A nanobody against a flavin reductase like protein

The surface this nanobody covers combines a helical stretch of polar, charged and hydrophobic side chains with neighboring strands and tryptophan-bearing loops. It belongs to a flavin reductase like domain-containing protein from Eubacteriales. All structures and binding effects described here are computed, not measured.

Target sequence: MHQFQSYPIDLLELNPFTKLSDEWMIITSGNQDKVNGMTASWGGLGVLWGQNTAFIFVRENRYTREFIDNGDSFSCTFFDKKYKNDLKYFGVVSGRQEDKFKTSGLNVNYSNDVPFVDEGNFVLICRKMAAVPITEAHFLNPEIKEKWYSGKEENNFHTMYVGEITEILAR

Starting nanobody: QLQLVESGGGLVQAGGSLRLSCTASGSGYDMGWFRQGPGKEREFVAYIFWDGSVTYYADSVKGRFTISRDNAKNTLYLQMNSLKSEDTAVYYCAALLDIDRGEDVWGKGTRVTVSS

Predicted starting complex, target first:
């Protein structure tokens, strides 16, 4: 496997819609003592507050939210399609009682103390700029709230985390 | 509507074995076993890909439990060997539909009690 190399953002040629919805990502956060990750297929890439920006969305009840809230950074790791089973596993199993990296055999790597998943092929290293909780009052279309935040997901809203992309790693 | 029915739970002595089954009303799903012990949160036990090609196990059960499936019968199995008192729990079968929707389908569970 080739080494990760820093990639200039000005040279990016990617479609964020298919990268997110088809390839998915593992959002990783933590430090040298403890790391956790979760699969996500929702997000955004853009520019906000003059910074190249990643927008990630994490439900209140996900264990990874506690790691993101307690630190300054997170990463988004994208993968070759052969890892799709691992991504499904990271999406449905909680890390509260299980070390998902040990169980899956995926390895943690670091860039400037920010953890990411070594088996990936494209990584966004992010410094957290803001956390914006989505609440019931923010839904102008009530069908969205009903579809995504009812039943067993009642009151389990997402927080939008806004991260400055400080480094892109590719291999 | 997908429905899951677990069976095979019961009382067993430590060191014994038990085989759980889960019959699904449909096919094509990644599936897993989860359990909830007295006073504990529900926890992961084992996971199997829709075609049976890949499995994952919680560390606490690795080497003792085996997940398998018979897709012709839409049935998921959990073979539990060398049972310990800490394996006492209600065991739930789950079909893992969509990571974004949180719409996993769960059975109602089957109780396993491991006595010393």
């Amino acid at each position: 496997m080739h080494q990760f190399q820093s990639y200039p953002i000005d040279l990016l040629e990617l479609n964020p819609f298919t990268k997110l919805s088809d390839e998915w990502m593992i959002i990783t956060s933590g430090n040298q003592d403890k790391v956790n990750g979760m699969t996500a297929s929702w997000g955004g890439l853009g520019v906000l507050w003059g910074q190249n920006t990643a927008f990630i969305f994490v439900r209140e009840n996900r264990y990874t939210r506690e790691f993101i809230d307690n630190g300054d950074s997170f990463s988004c790791t994208f993968f070759d399609k052969k890892y799709k089973n691992d991504l499904k596993y990271f999406g449905v199993v909680s890390g509260r009682q299980e070390d998902k990296f040990k169980t899956s055999g995926l390895n943690v790597n670091y860039s400037n103390d920010v953890p990411f998943v070594d088996e990936g092929n494209f990584v966004l290293i992010c410094r957290k700029m803001a956390a914006v909780p989505i609440t019931e009052a923010h839904f102008l279309n009530p069908e969205i709230k009903e579809k995504w935040y009812s039943g067993k997901e009642e009151n389990n809203f997402h927080t939008m985390y806004v991260g400055e992309i400080t480094e892109i790693l590719a291999r | 509507q997908l429905q899951l029915v677990e069976s095979g739970g019961g009382l067993v002595q430590a060191g014994g074995s038990l085989r759980l089954s889960c019959t699904a009303s449909g096919s094509g799903y990644d599936m897993g076993w989860f359990r909830q012990g007295p006073g504990k949160e529900r926890e992961f036990v084992a996971y199997i890909f829709w075609d049976g090609s890949v499995t994952y196990y919680a560390d606490s059960v690795k080497g003792r439990f085996t997940i398998s499936r018979d897709n012709a019968k839409n049935t998921l199995y959990l073979q539990m060997n060398s049972l310990k008192s800490e394996d006492t729990a209600v065991y739930y079968c789950a079909a893992l539909l969509d990571i974004d929707r949180g719409e996993d389908v769960w059975g109602k569970g089957t109780r396993v009690t491991v006595s010393s």

Numbering runs sequentially along each chain, not by an antibody convention. Each variant makes one substitution in the best design so far, initially the starting nanobody.

The first substitution, D30E, lengthens a binder aspartate that forms a salt bridge with target K88. In the prediction, it looks like a step backward. The complex cannot be modelled reliably, so its contacts are unknown. Since glutamate keeps the charge, side-chain reach probably matters.

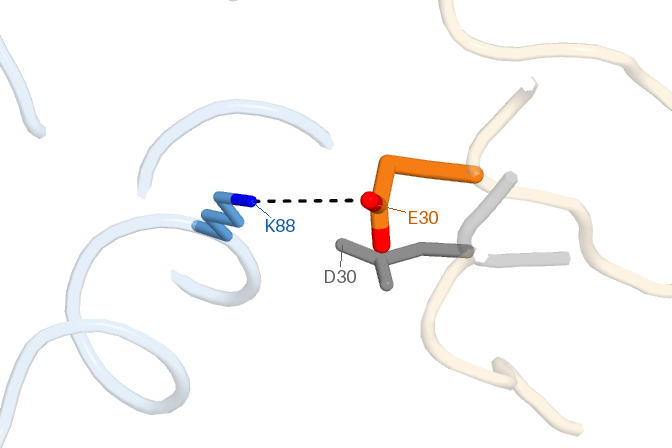
D30E near target K88, with the old side chain gray, the new one orange and target residues blue. Only one of the repeated predictions is pictured each time, with dashes for its possible hydrogen bonds; the text goes by what most predictions agree on, which may be fewer bonds.

Y56F removes the hydroxyl from a binder tyrosine that hydrogen-bonds to target D86 and rests against D86, Y89, T103 and S104. The target is expected to find this variant a looser partner. No dependable placement emerges, but losing the hydroxyl's hydrogen bond is a plausible cause.

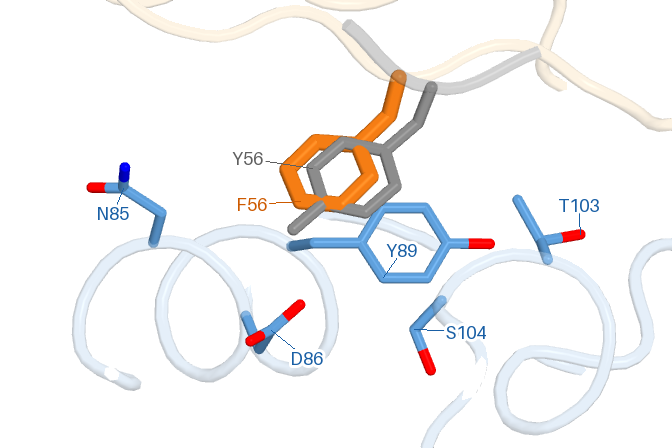
Y56F among target N85, D86, Y89, T103 and S104.

S53R puts a long, positive side chain where the binder's serine makes no consistent target contact. The change is predicted to be neutral for binding and is not kept. Arginine finds no steady partner either, which may explain the indifference, although binder F44 loses touch with target E98.

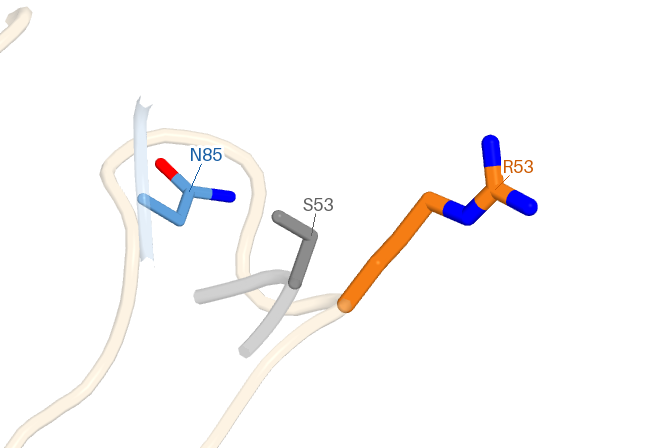
S53R beside target N85.

D30Y replaces the binder aspartate paired with target K88 by a bulky aromatic residue. The computed verdict is that binding worsens. The binder's position becomes uncertain, though an uncharged tyrosine presumably cannot make up for the salt bridge.

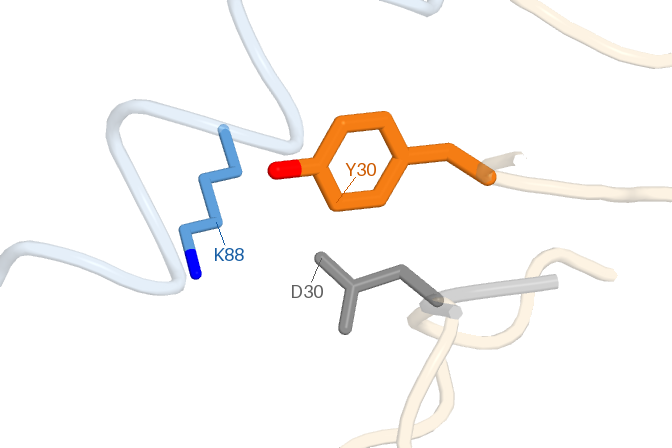
D30Y shown with target K88.

V54L enlarges a binder valine that lies against target N85. In the model, this variant looks like a worse binder than the best design so far. It yields no trustworthy structure, so crowding by the longer leucine is only a guess.

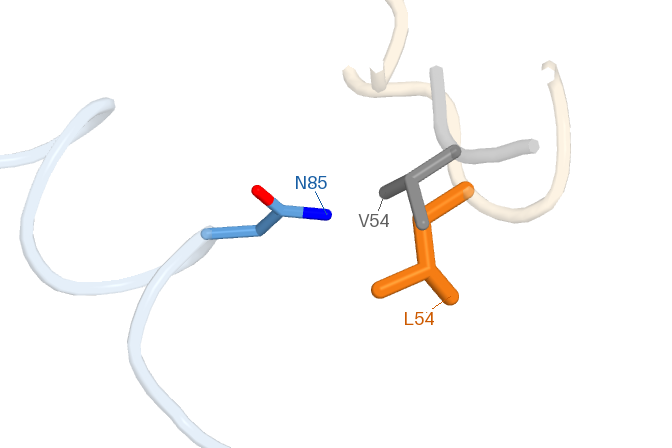
V54L next to target N85.

G102Q adds a side chain to a binder glycine that has a backbone hydrogen bond with target K152. Predicted affinity stays about level, and glycine is retained. In the variant, that bond disappears, glutamine just grazes target R62 and E153, and binder Y56 leaves target T103. The lost contacts seem to matter little here.

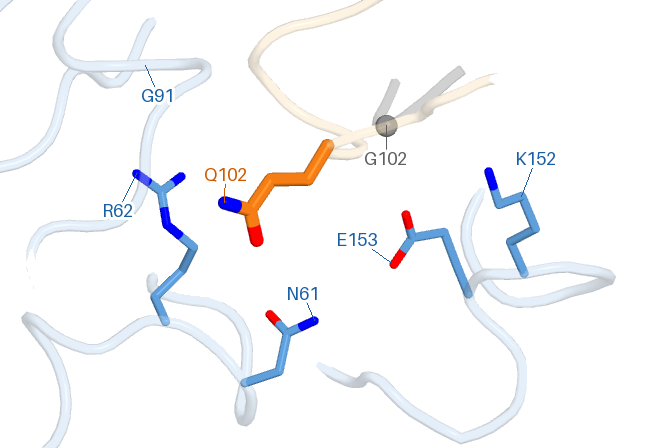
G102Q with target N61, R62, G91, K152 and E153.

Y56I puts a branched aliphatic residue in place of the binder tyrosine that bonds to target D86 and touches Y89, T103 and S104. Computationally, it looks like a step down. The binding arrangement is unresolved, but hydrophobicity alone is apparently not enough at this position.

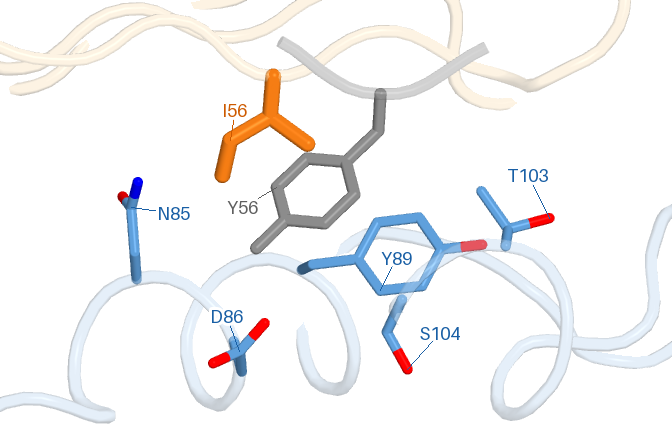
Y56I amid target N85, D86, Y89, T103 and S104.

D100F exchanges a binder aspartate, which hydrogen-bonds to target S41 and contacts W42, for phenylalanine. The target is predicted to find this a tighter partner, and D100F is carried forward. The ring settles against target W24, T39, A40 and S41, taking over W24 and T39 from binder I99. Binder Y56 also gains a hydrogen bond to the backbone of target N85. This patch probably suits a broad nonpolar ring better than a carboxylate, which is costly to withdraw from water.

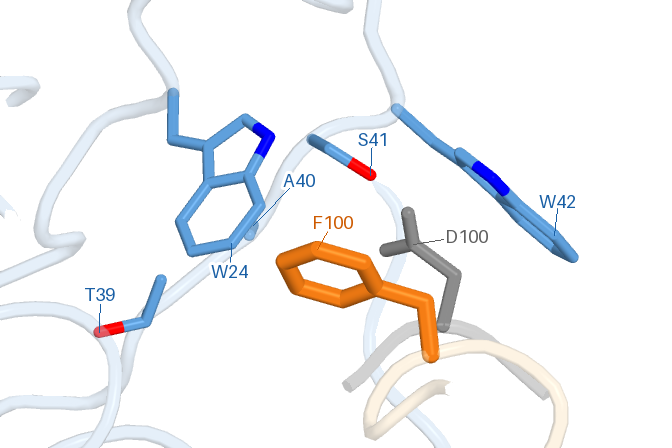
D100F with target W24, T39, A40, S41 and W42.

V54S makes the binder residue lying against target N85 smaller and polar. It is a predicted improvement for binding and joins D100F. Serine keeps the contact and adds a hydrogen bond to N85, and binder S53 now bonds to N85 too. Binder F100 gains a backbone hydrogen bond with target R59. The asparagine's amide seems to prefer a small hydroxyl-bearing neighbor to valine or leucine.

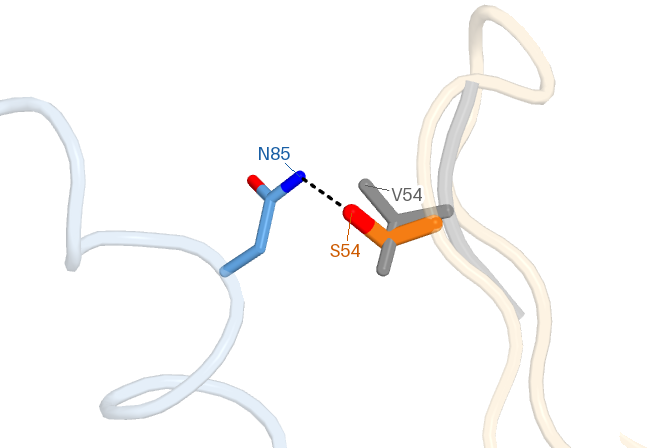
V54S beside target N85.

Y56T shortens the binder tyrosine that now hydrogen-bonds to target D86 and the backbone of N85 and D86, while touching Y89, T103 and S104. The computed verdict is that binding worsens greatly. No credible complex results. Threonine has a hydroxyl, but likely cannot reach the same partners or fill the ring's space.

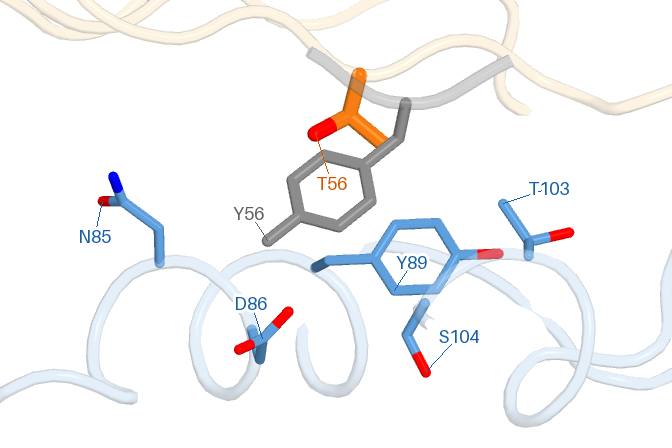
Y56T near target N85, D86, Y89, T103 and S104.

D30Q places a longer, neutral amide at the binder's end of the salt bridge to target K88. This variant is modelled as a far worse binder than the best design so far. Glutamine only brushes K88. Binder F100 loses its bond with target R59 and binder R101 its contact with target K147, though binder I99 picks up target V92. Together, the variants at position 30 suggest that both negative charge and short length matter.

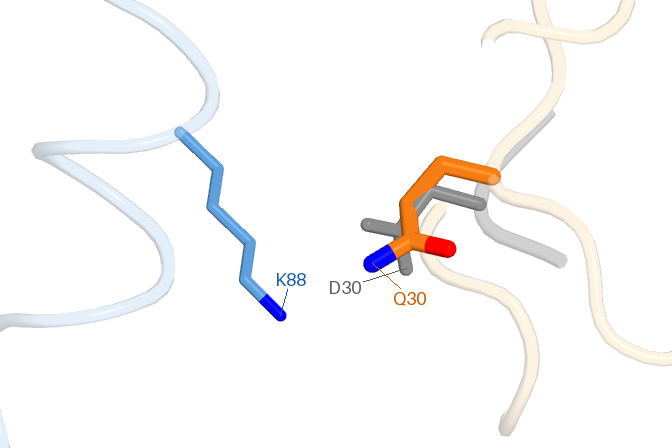
D30Q alongside target K88.

L96F makes an aromatic residue of the binder leucine that sits against target V92. Predicted affinity rises, and L96F is kept. Phenylalanine touches the same valine, so the contacts alone do not explain the gain.

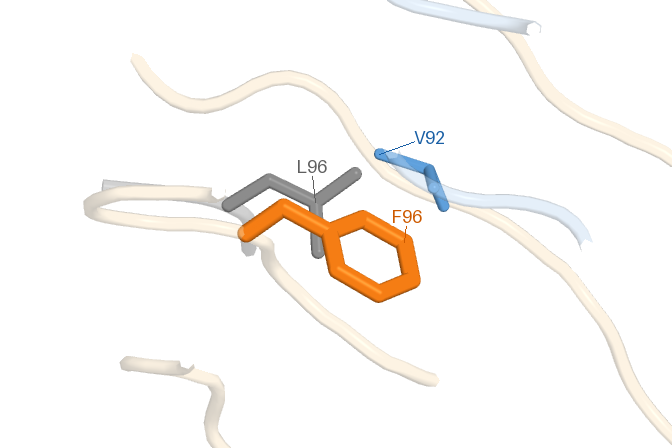
L96F next to target V92.

F96I trades that binder phenylalanine, resting on target V92, for isoleucine. In the prediction it looks like a wash, so phenylalanine stays. Isoleucine also meets V92. Aromaticity therefore seems unnecessary, and leucine's disadvantage may lie in details of shape.

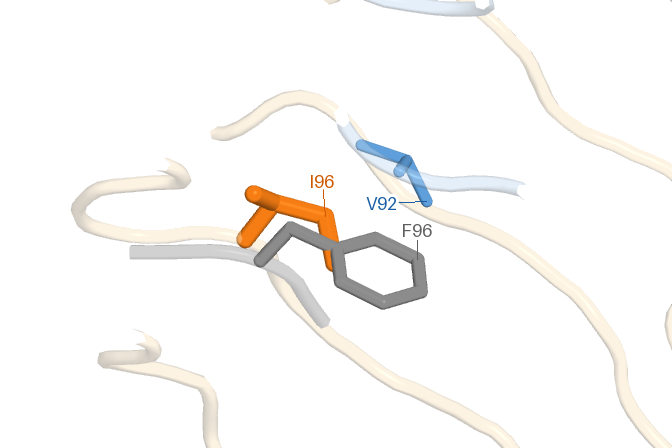
F96I shown with target V92.

Y56K introduces a flexible, positive side chain in place of the binder tyrosine bonded to target N85 and D86 and nestled against Y89, T103 and S104. The target is expected to hold this variant more loosely. Lysine forms a salt bridge with D86 and still touches Y89, but gives up the tyrosine's hydrogen bonds and its contacts with T103 and S104. Binder Y47 loses target Y89, binder S53 loses its bond to N85, and binder R101 approaches the like charge of target K147. The new ion pair apparently cannot repay these costs.

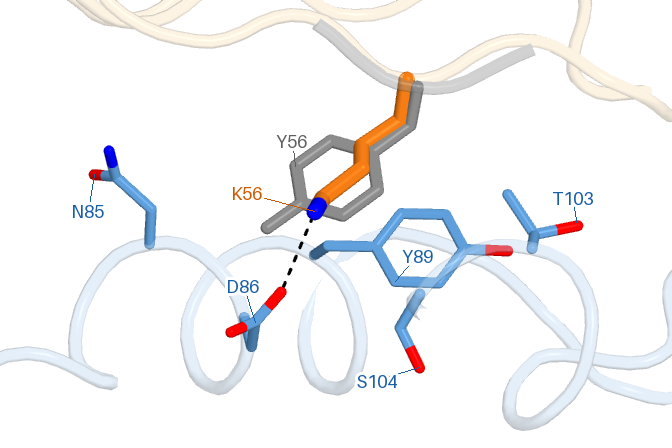
Y56K among target N85, D86, Y89, T103 and S104.

F49T replaces a binder phenylalanine that leans on target N85 and K88 with a small polar residue. It is a computed improvement for binding and is kept. Threonine touches only N85. The contacts give no clear reason, though a bulky nonpolar ring may fit poorly beside these polar side chains.

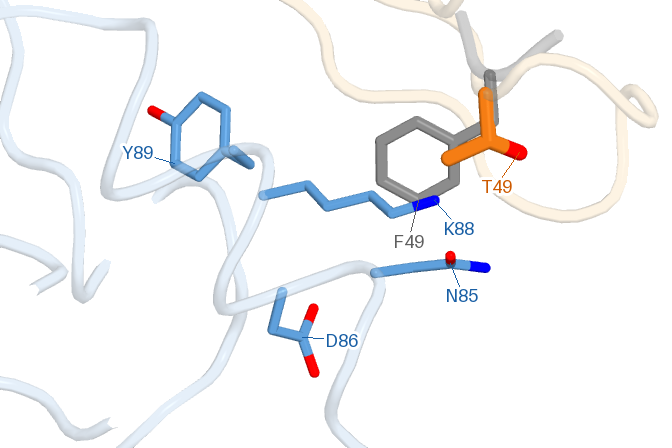
F49T with target N85, D86, K88 and Y89.

The best design overall combines F49T, V54S, L96F and D100F. It is predicted to bind far better than the starting nanobody, and its interface is modelled with confidence.

Final sequence: QLQLVESGGGLVQAGGSLRLSCTASGSGYDMGWFRQGPGKEREFVAYITWDGSSTYYADSVKGRFTISRDNAKNTLYLQMNSLKSEDTAVYYCAAFLDIFRGEDVWGKGTRVTVSS

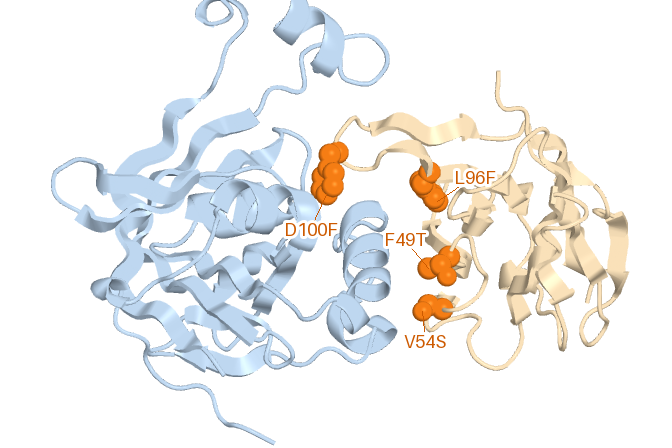
The whole final complex, with the target pale blue, the binder pale orange and side chains that differ from the start as orange spheres.

Against this target, the predictions favor a binder anchored by aspartate at position 30, paired with target K88, and tyrosine at 56, hydrogen-bonding around target N85 and D86 while lying against Y89, T103 and S104. They favor small polar side chains at binder positions 49 and 54, beside target N85. Hydrophobic bulk does better elsewhere, as phenylalanine or isoleucine at 96 against target V92, and phenylalanine at 100 over target W24, T39, A40 and S41.

The larger side chains tried at binder positions 53 and 102 bring no predicted benefit. What the predictions discourage is lengthening or neutralizing binder D30, stripping binder Y56 of its ring or hydroxyl, and placing large nonpolar residues at 49 or 54.